Mutating a minibinder against an SCP2 domain-containing protein

The target is an SCP2 domain-containing protein from Motiliproteus.

Target sequence: MSQIRALFENLESRFKPSASTDLTAVFQYQLKEGEHFHFDINNGQCTLGEGIHESPSVTMKMKFDTLKKLSNGELDGMKALMFGKLKVSGDMMLASRLPHLFPLKR

Starting binder sequence: DEEIEAFKVLPYMLKNPKLKKALEKKQKEMQQEVKERIERGDDDDTEDEIYDKVYDRHYLPFYKKAKKRYDRENA

Every structure and outcome here is a computational prediction, and none comes from a laboratory measurement.

1. The first step is E3N+I4S, in binder helix 1. E3 lies near the target's like-charged D76, and I4 grazes the target's S96 and H100. The predicted association is on par with that of the starting design, which remains the template. N3 hydrogen-bonds to D76, while S4 has no lasting contact. Replacing a repulsion with a hydrogen bond sounds useful, but any benefit seems small or offset by the change at position 4.

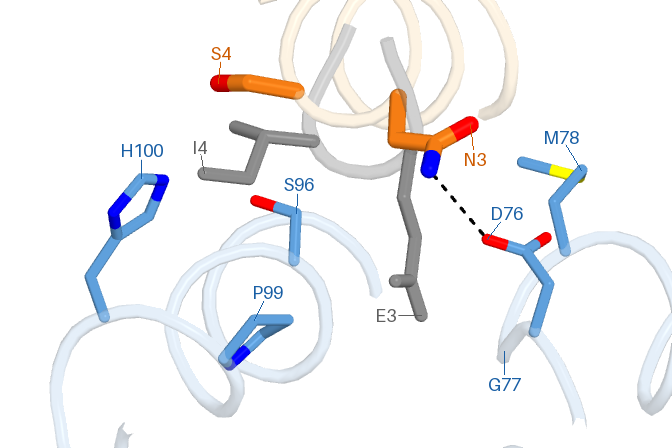
E3N+I4S near the target's D76, S96 and H100, with old side chains in gray, new ones in orange and target residues in blue. These views use one predicted model apiece and draw its polar contacts as dashes; the text follows the consensus of the predictions, so the two can differ.

2. D48L+Y51I changes binder helix 3. D48 only brushes the target's E74, while Y51 rests against the target's F83 and K85 and hydrogen-bonds to the latter. The verdict is a predicted stabilization of binding, and this design becomes the template. L48 packs against the target's K69 and L75, and I51 against its K79 and F83. The binder's E47 also gains a salt bridge to K85, and its P11 reaches the target's M93. Lysine has a long hydrocarbon stem, so both new side chains plausibly find nonpolar partners, though their contributions cannot be separated.

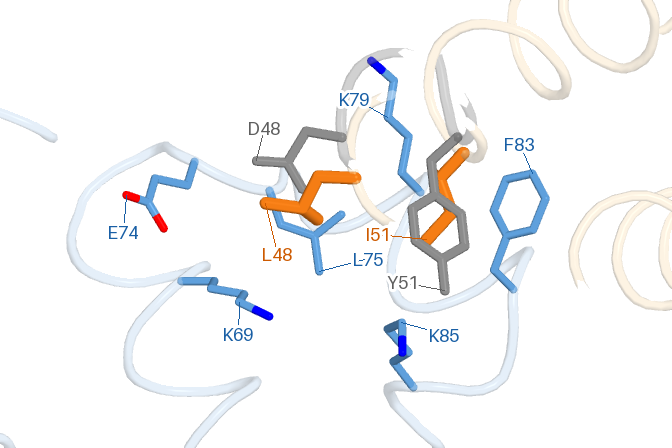
D48L+Y51I with the target's K69, E74, L75, K79, F83 and K85.

3. Next comes Q27M+I51E. Q27, in binder helix 2, lies against the target's M82 and hydrogen-bonds to the backbone of its L81 and M82; I51 touches the target's K79 and F83. With these mutations, the binder is predicted to hold the target less firmly, so the template stays. M27 keeps the packing without the hydrogen bonds. E51 keeps F83 and forms a salt bridge with the target's K85, but leaves K79, and the binder's L48 loses the target's K69. The new charge pair apparently cannot repay these losses.

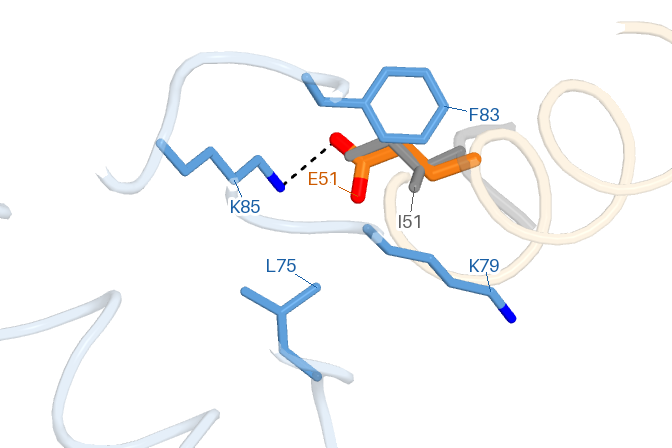
I51E with the target's L75, K79, F83 and K85.

4. L48F+Y55F alters two residues of binder helix 3. L48 contacts the target's K69 and L75, and Y55 its M78, K79 and F83. The predicted association is strongly disfavored relative to the template, and the pair is dropped. Both phenylalanines keep their predecessors' partners, although the binder's I51 loses K79. The contacts hardly explain so large a decline. Extra bulk at 48 or the missing hydroxyl at 55 could be responsible.

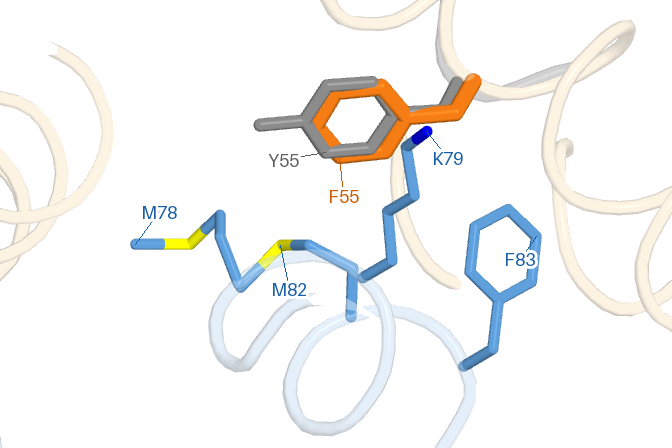
Y55F with the target's M78, K79, M82 and F83.

5. Q31R+I51Y changes binder helix 2 and restores the original residue at 51. Q31 hydrogen-bonds to the target's M82 backbone and touches its F83, while I51 touches the target's K79 and F83. The change is predicted to destabilize binding and is not kept. R31 retains only the F83 contact. Y51 recovers its hydrogen bond to the target's K85, but the binder's E47 loses its salt bridge there, and Q27 loses its bond to the target's L81 backbone. Tyrosine may compete with E47 for K85, though R31 could also account for the decline.

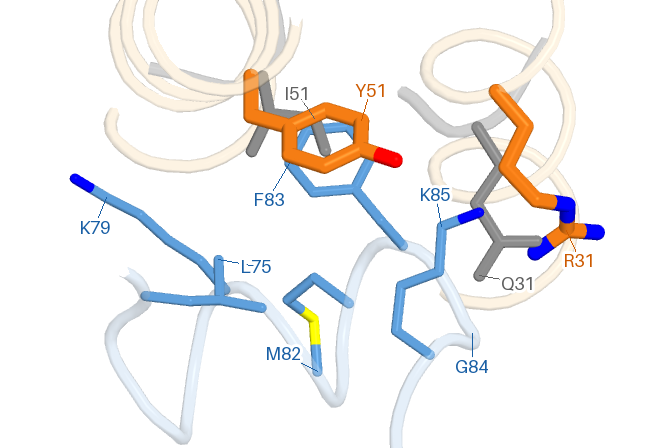
Q31R+I51Y with the target's K79, M82, F83, G84 and K85.

6. In P11Y+Y55E, the proline of binder helix 1 starts against the target's M92 and M93, and Y55 against its M78, K79 and F83. The modelled binder holds the target far less firmly, and the template is unchanged. Y11 touches only M92. E55 forms a salt bridge with K79 and contacts the target's M82 and F83, but leaves M78, while several other contacts rearrange. A charged group is probably a poor substitute for an aromatic ring on this greasy surface, although Y11 may share the blame.

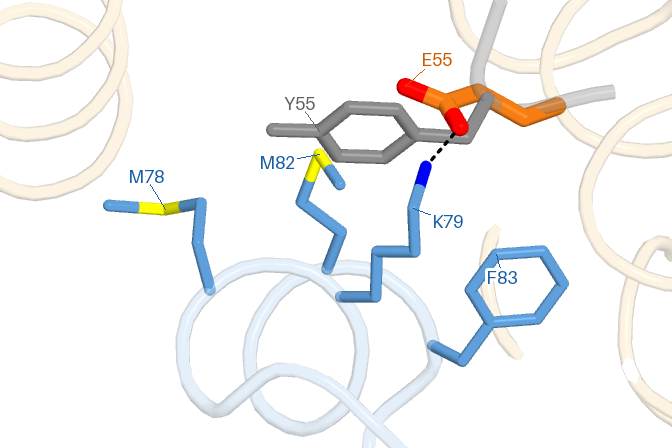
Y55E with the target's M78, K79, M82 and F83.

7. E47L+I51L returns to binder helix 3, where E47 pairs with the target's K85 and I51 leans on its K79 and F83. The computed association is disfavored, so neither mutation is carried forward. L47 merely skims the target's K69, and L51 keeps only F83. The binder's L48 also shifts from K69 toward the target's E74. Leucine and isoleucine are the same size but branch differently, so shape may matter at 51, though the salt bridge is lost in the same step.

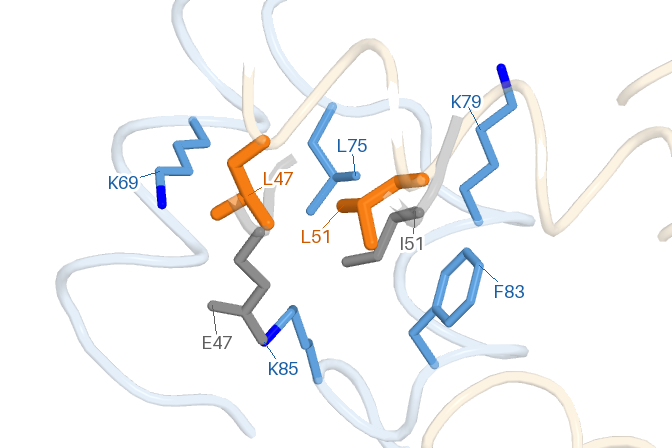
E47L+I51L with the target's K69, K79, F83 and K85.

8. Q27I+L48Q replaces the binder's Q27, which bonds to the target's L81 and M82 backbone, and L48, which sits against the target's K69 and L75. The prediction is a large destabilization, and the template stands. I27 packs against M82 but has no side-chain group for hydrogen bonding, and Q48 makes only glancing contact with the target's E74 and L75. Losing the nonpolar fit at 48 is a plausible cause, alongside the change at 27.

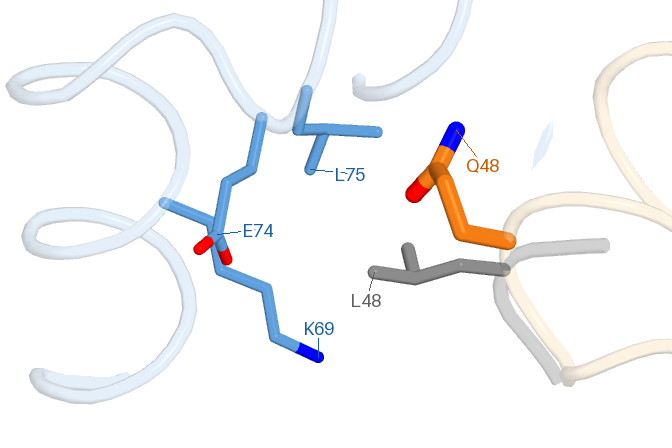
L48Q with the target's K69, E74 and L75.

9. F7Y+H58Q involves binder helices 1 and 3. F7 nestles among the target's G77, M78, L81, M92 and S96, whereas H58 has no steady partner. With this pair, the binder is expected to hold the target more firmly, and it becomes the template. Y7 keeps all those neighbors except G77, and Q58 remains out of contact. The binder's L10 gains the target's M82 and L48 gains its E74, while I4 and P11 lose H100 and M93, respectively. The ring still suits this largely nonpolar patch, but the contacts give no clear reason for the gain.

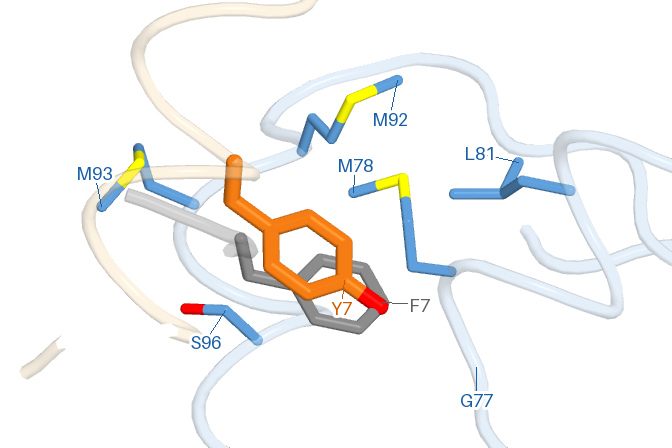
F7Y with the target's G77, M78, L81, M92, M93 and S96.

10. P11V+I50L changes P11 in binder helix 1, now touching only the target's M92, and I50 in helix 3, which makes no lasting target contact. The predicted association is favored over the template, and both mutations are adopted. V11 contacts the target's M92 and M93, the binder's Y7 also reaches M93, and L50 stays off the interface. Valine offers a compact nonpolar surface and, unlike proline, a backbone NH for helical hydrogen bonding. Either could help, as could an indirect effect of L50.

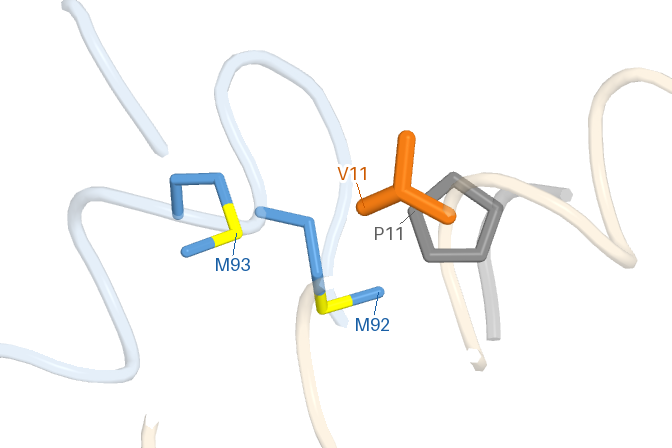
P11V with the target's M92 and M93.

11. D52N+Y55R alters binder helix 3 around the target's K79. D52 forms a salt bridge with that lysine, and Y55 packs against it and the target's M78 and F83. Binding is predicted to be heavily destabilized, so the pair is discarded. N52 offers only a hydrogen bond to K79. R55 touches the target's M82 and F83 but leaves M78 and brings a positive charge near K79, while contacts along binder helix 1 shift. Exchanging attraction for repulsion probably compounds the loss of the ring.

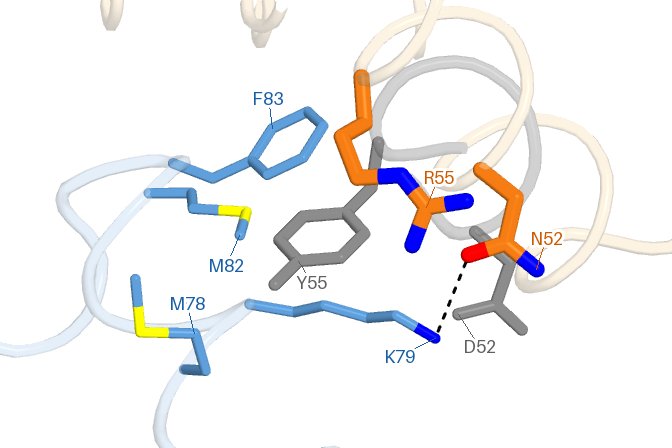
D52N+Y55R with the target's M78, K79, M82 and F83.

12. E24L+Q27K lies in binder helix 2. E24 has no steady target contact, while Q27 touches the target's M82 and bonds to its L81 backbone. The modelled binder holds the target about as firmly as before, and the template is retained. L24 makes no lasting contact either, and K27 reproduces both of glutamine's interactions. A long side chain ending in a hydrogen-bond donor can apparently fill the same role.

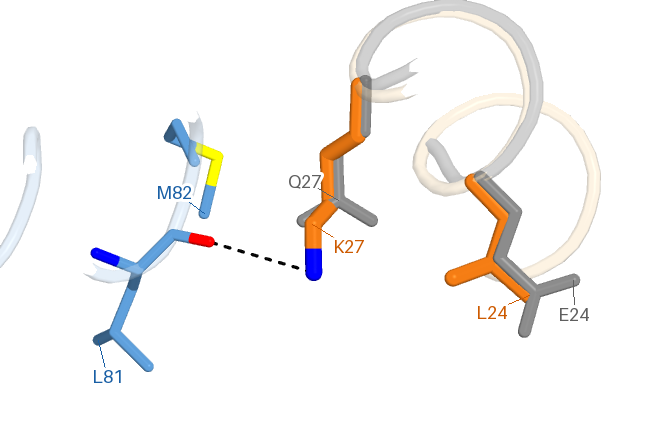
E24L+Q27K with the target's L81 and M82.

13. K8R+E47K changes K8 in binder helix 1, which lies against the target's M93, and E47, the binder's salt-bridge partner for the target's K85. The predicted association is on par with the template, which stays. R8 preserves the M93 contact, while K47 puts a like charge near K85. That this reversal is tolerated suggests the salt bridge contributes little, perhaps because water screens it, unless R8 compensates.

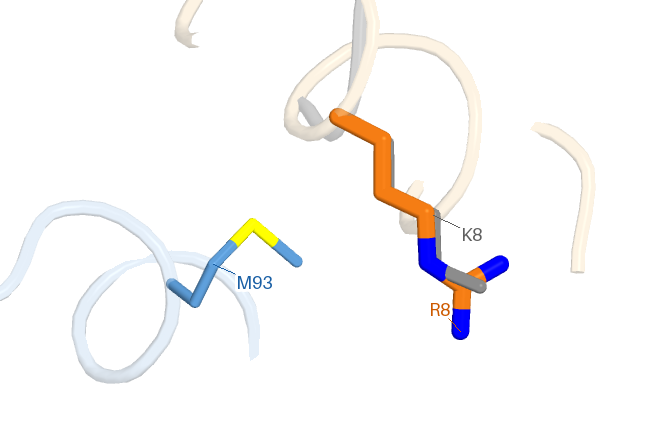
K8R with the target's M93.

14. Y7E+K8R acts on binder helix 1. Y7 touches the target's M78, L81, M92, M93 and S96, and K8 touches M93. The computed verdict is destabilizing, and the mutations are set aside. R8 again keeps M93, but E7 loses M78 and L81, even as the binder's L14 gains M92. Since K8R was tolerated in step 13, suspicion falls on the glutamate, which is smaller than tyrosine and carries charge into a nonpolar patch.

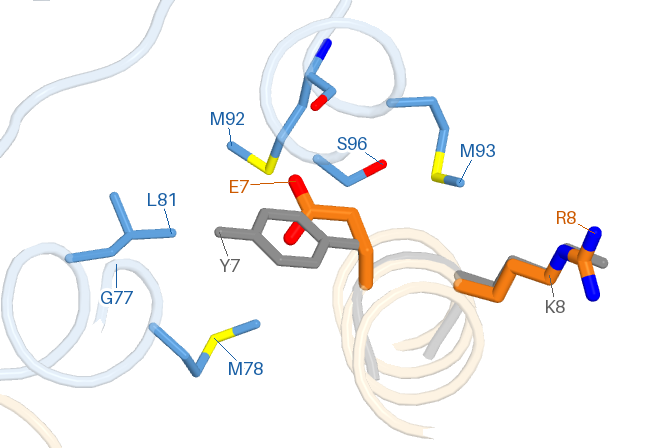
Y7E+K8R with the target's M78, L81, M92, M93 and S96.

15. Q31E+Y59E spans binder helices 2 and 3. Q31 bonds to the target's M82 backbone and touches its F83, and Y59 rests on M82. With these mutations, the binder is predicted to hold the target much less firmly, so the template remains. E31 keeps F83 but bonds to the target's G84 backbone instead, and E59 still touches M82. Few contacts change, so the likely cost lies in placing two carboxylates against nonpolar side chains, where they give up favorable contact with water.

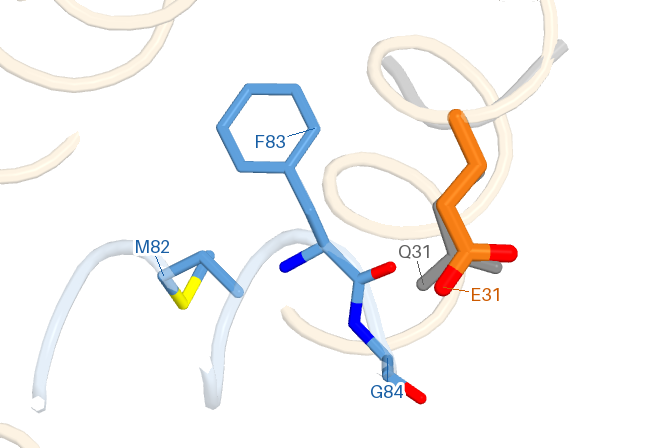
Q31E with the target's M82, F83 and G84.

16. E3Y+Q27M replaces the binder's E3, close to the target's like-charged D76, and Q27, which touches the target's M82 and bonds to its L81 backbone. The predicted association is about level with the template, and neither mutation is kept. Y3 packs against the target's S96 and P99, while M27 retains M82 without the hydrogen bond. Either both changes matter little or they cancel. This tolerance of M27 hints that I51E was the costlier mutation in step 3.

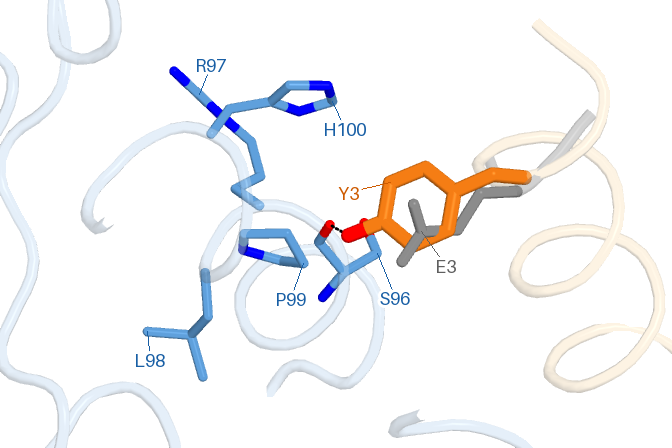
E3Y with the target's S96, P99 and H100.

The best design is the template from step 10, carrying F7Y+P11V+D48L+I50L+Y51I+H58Q. It is predicted to bind far better than the starting design, and its interface is modelled with confidence.

Final binder sequence: DEEIEAYKVLVYMLKNPKLKKALEKKQKEMQQEVKERIERGDDDDTELELIDKVYDRQYLPFYKKAKKRYDRENA

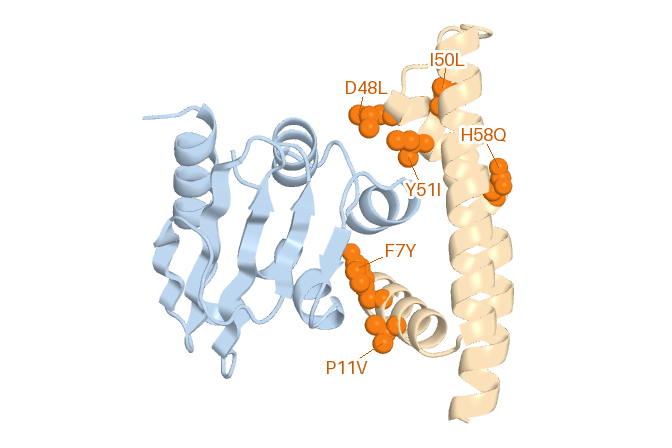
The final complex, with the target in pale blue, the binder in pale orange and side chains that differ from the start as orange spheres.

The predictions favor a binder that covers the target's methionine-rich helical surface with well-fitted, mostly nonpolar side chains. In binder helix 1, they favor an aromatic ring at 7 against the target's M78, L81, M92, M93 and S96, supported by L10 and a compact valine at 11. In helix 2, M30, Q31 and V34 gather around the target's F83, with Q31 also bonding to the M82 backbone. In helix 3, the favored set is leucine at 48 against the target's K69 and L75, isoleucine at 51 and tyrosine at 55 against its K79 and F83, aspartate at 52 paired with K79, and tyrosine at 59 on M82.

Binder positions 3, 8, 27 and 47 appear more forgiving. The predictions argue against charged residues at 7, 31, 51, 55 and 59, even where a salt bridge forms, and against assuming that a similar side chain will serve at 48, 51 or 55. Because every step changes two residues, these preferences are inferences from pairs of mutations.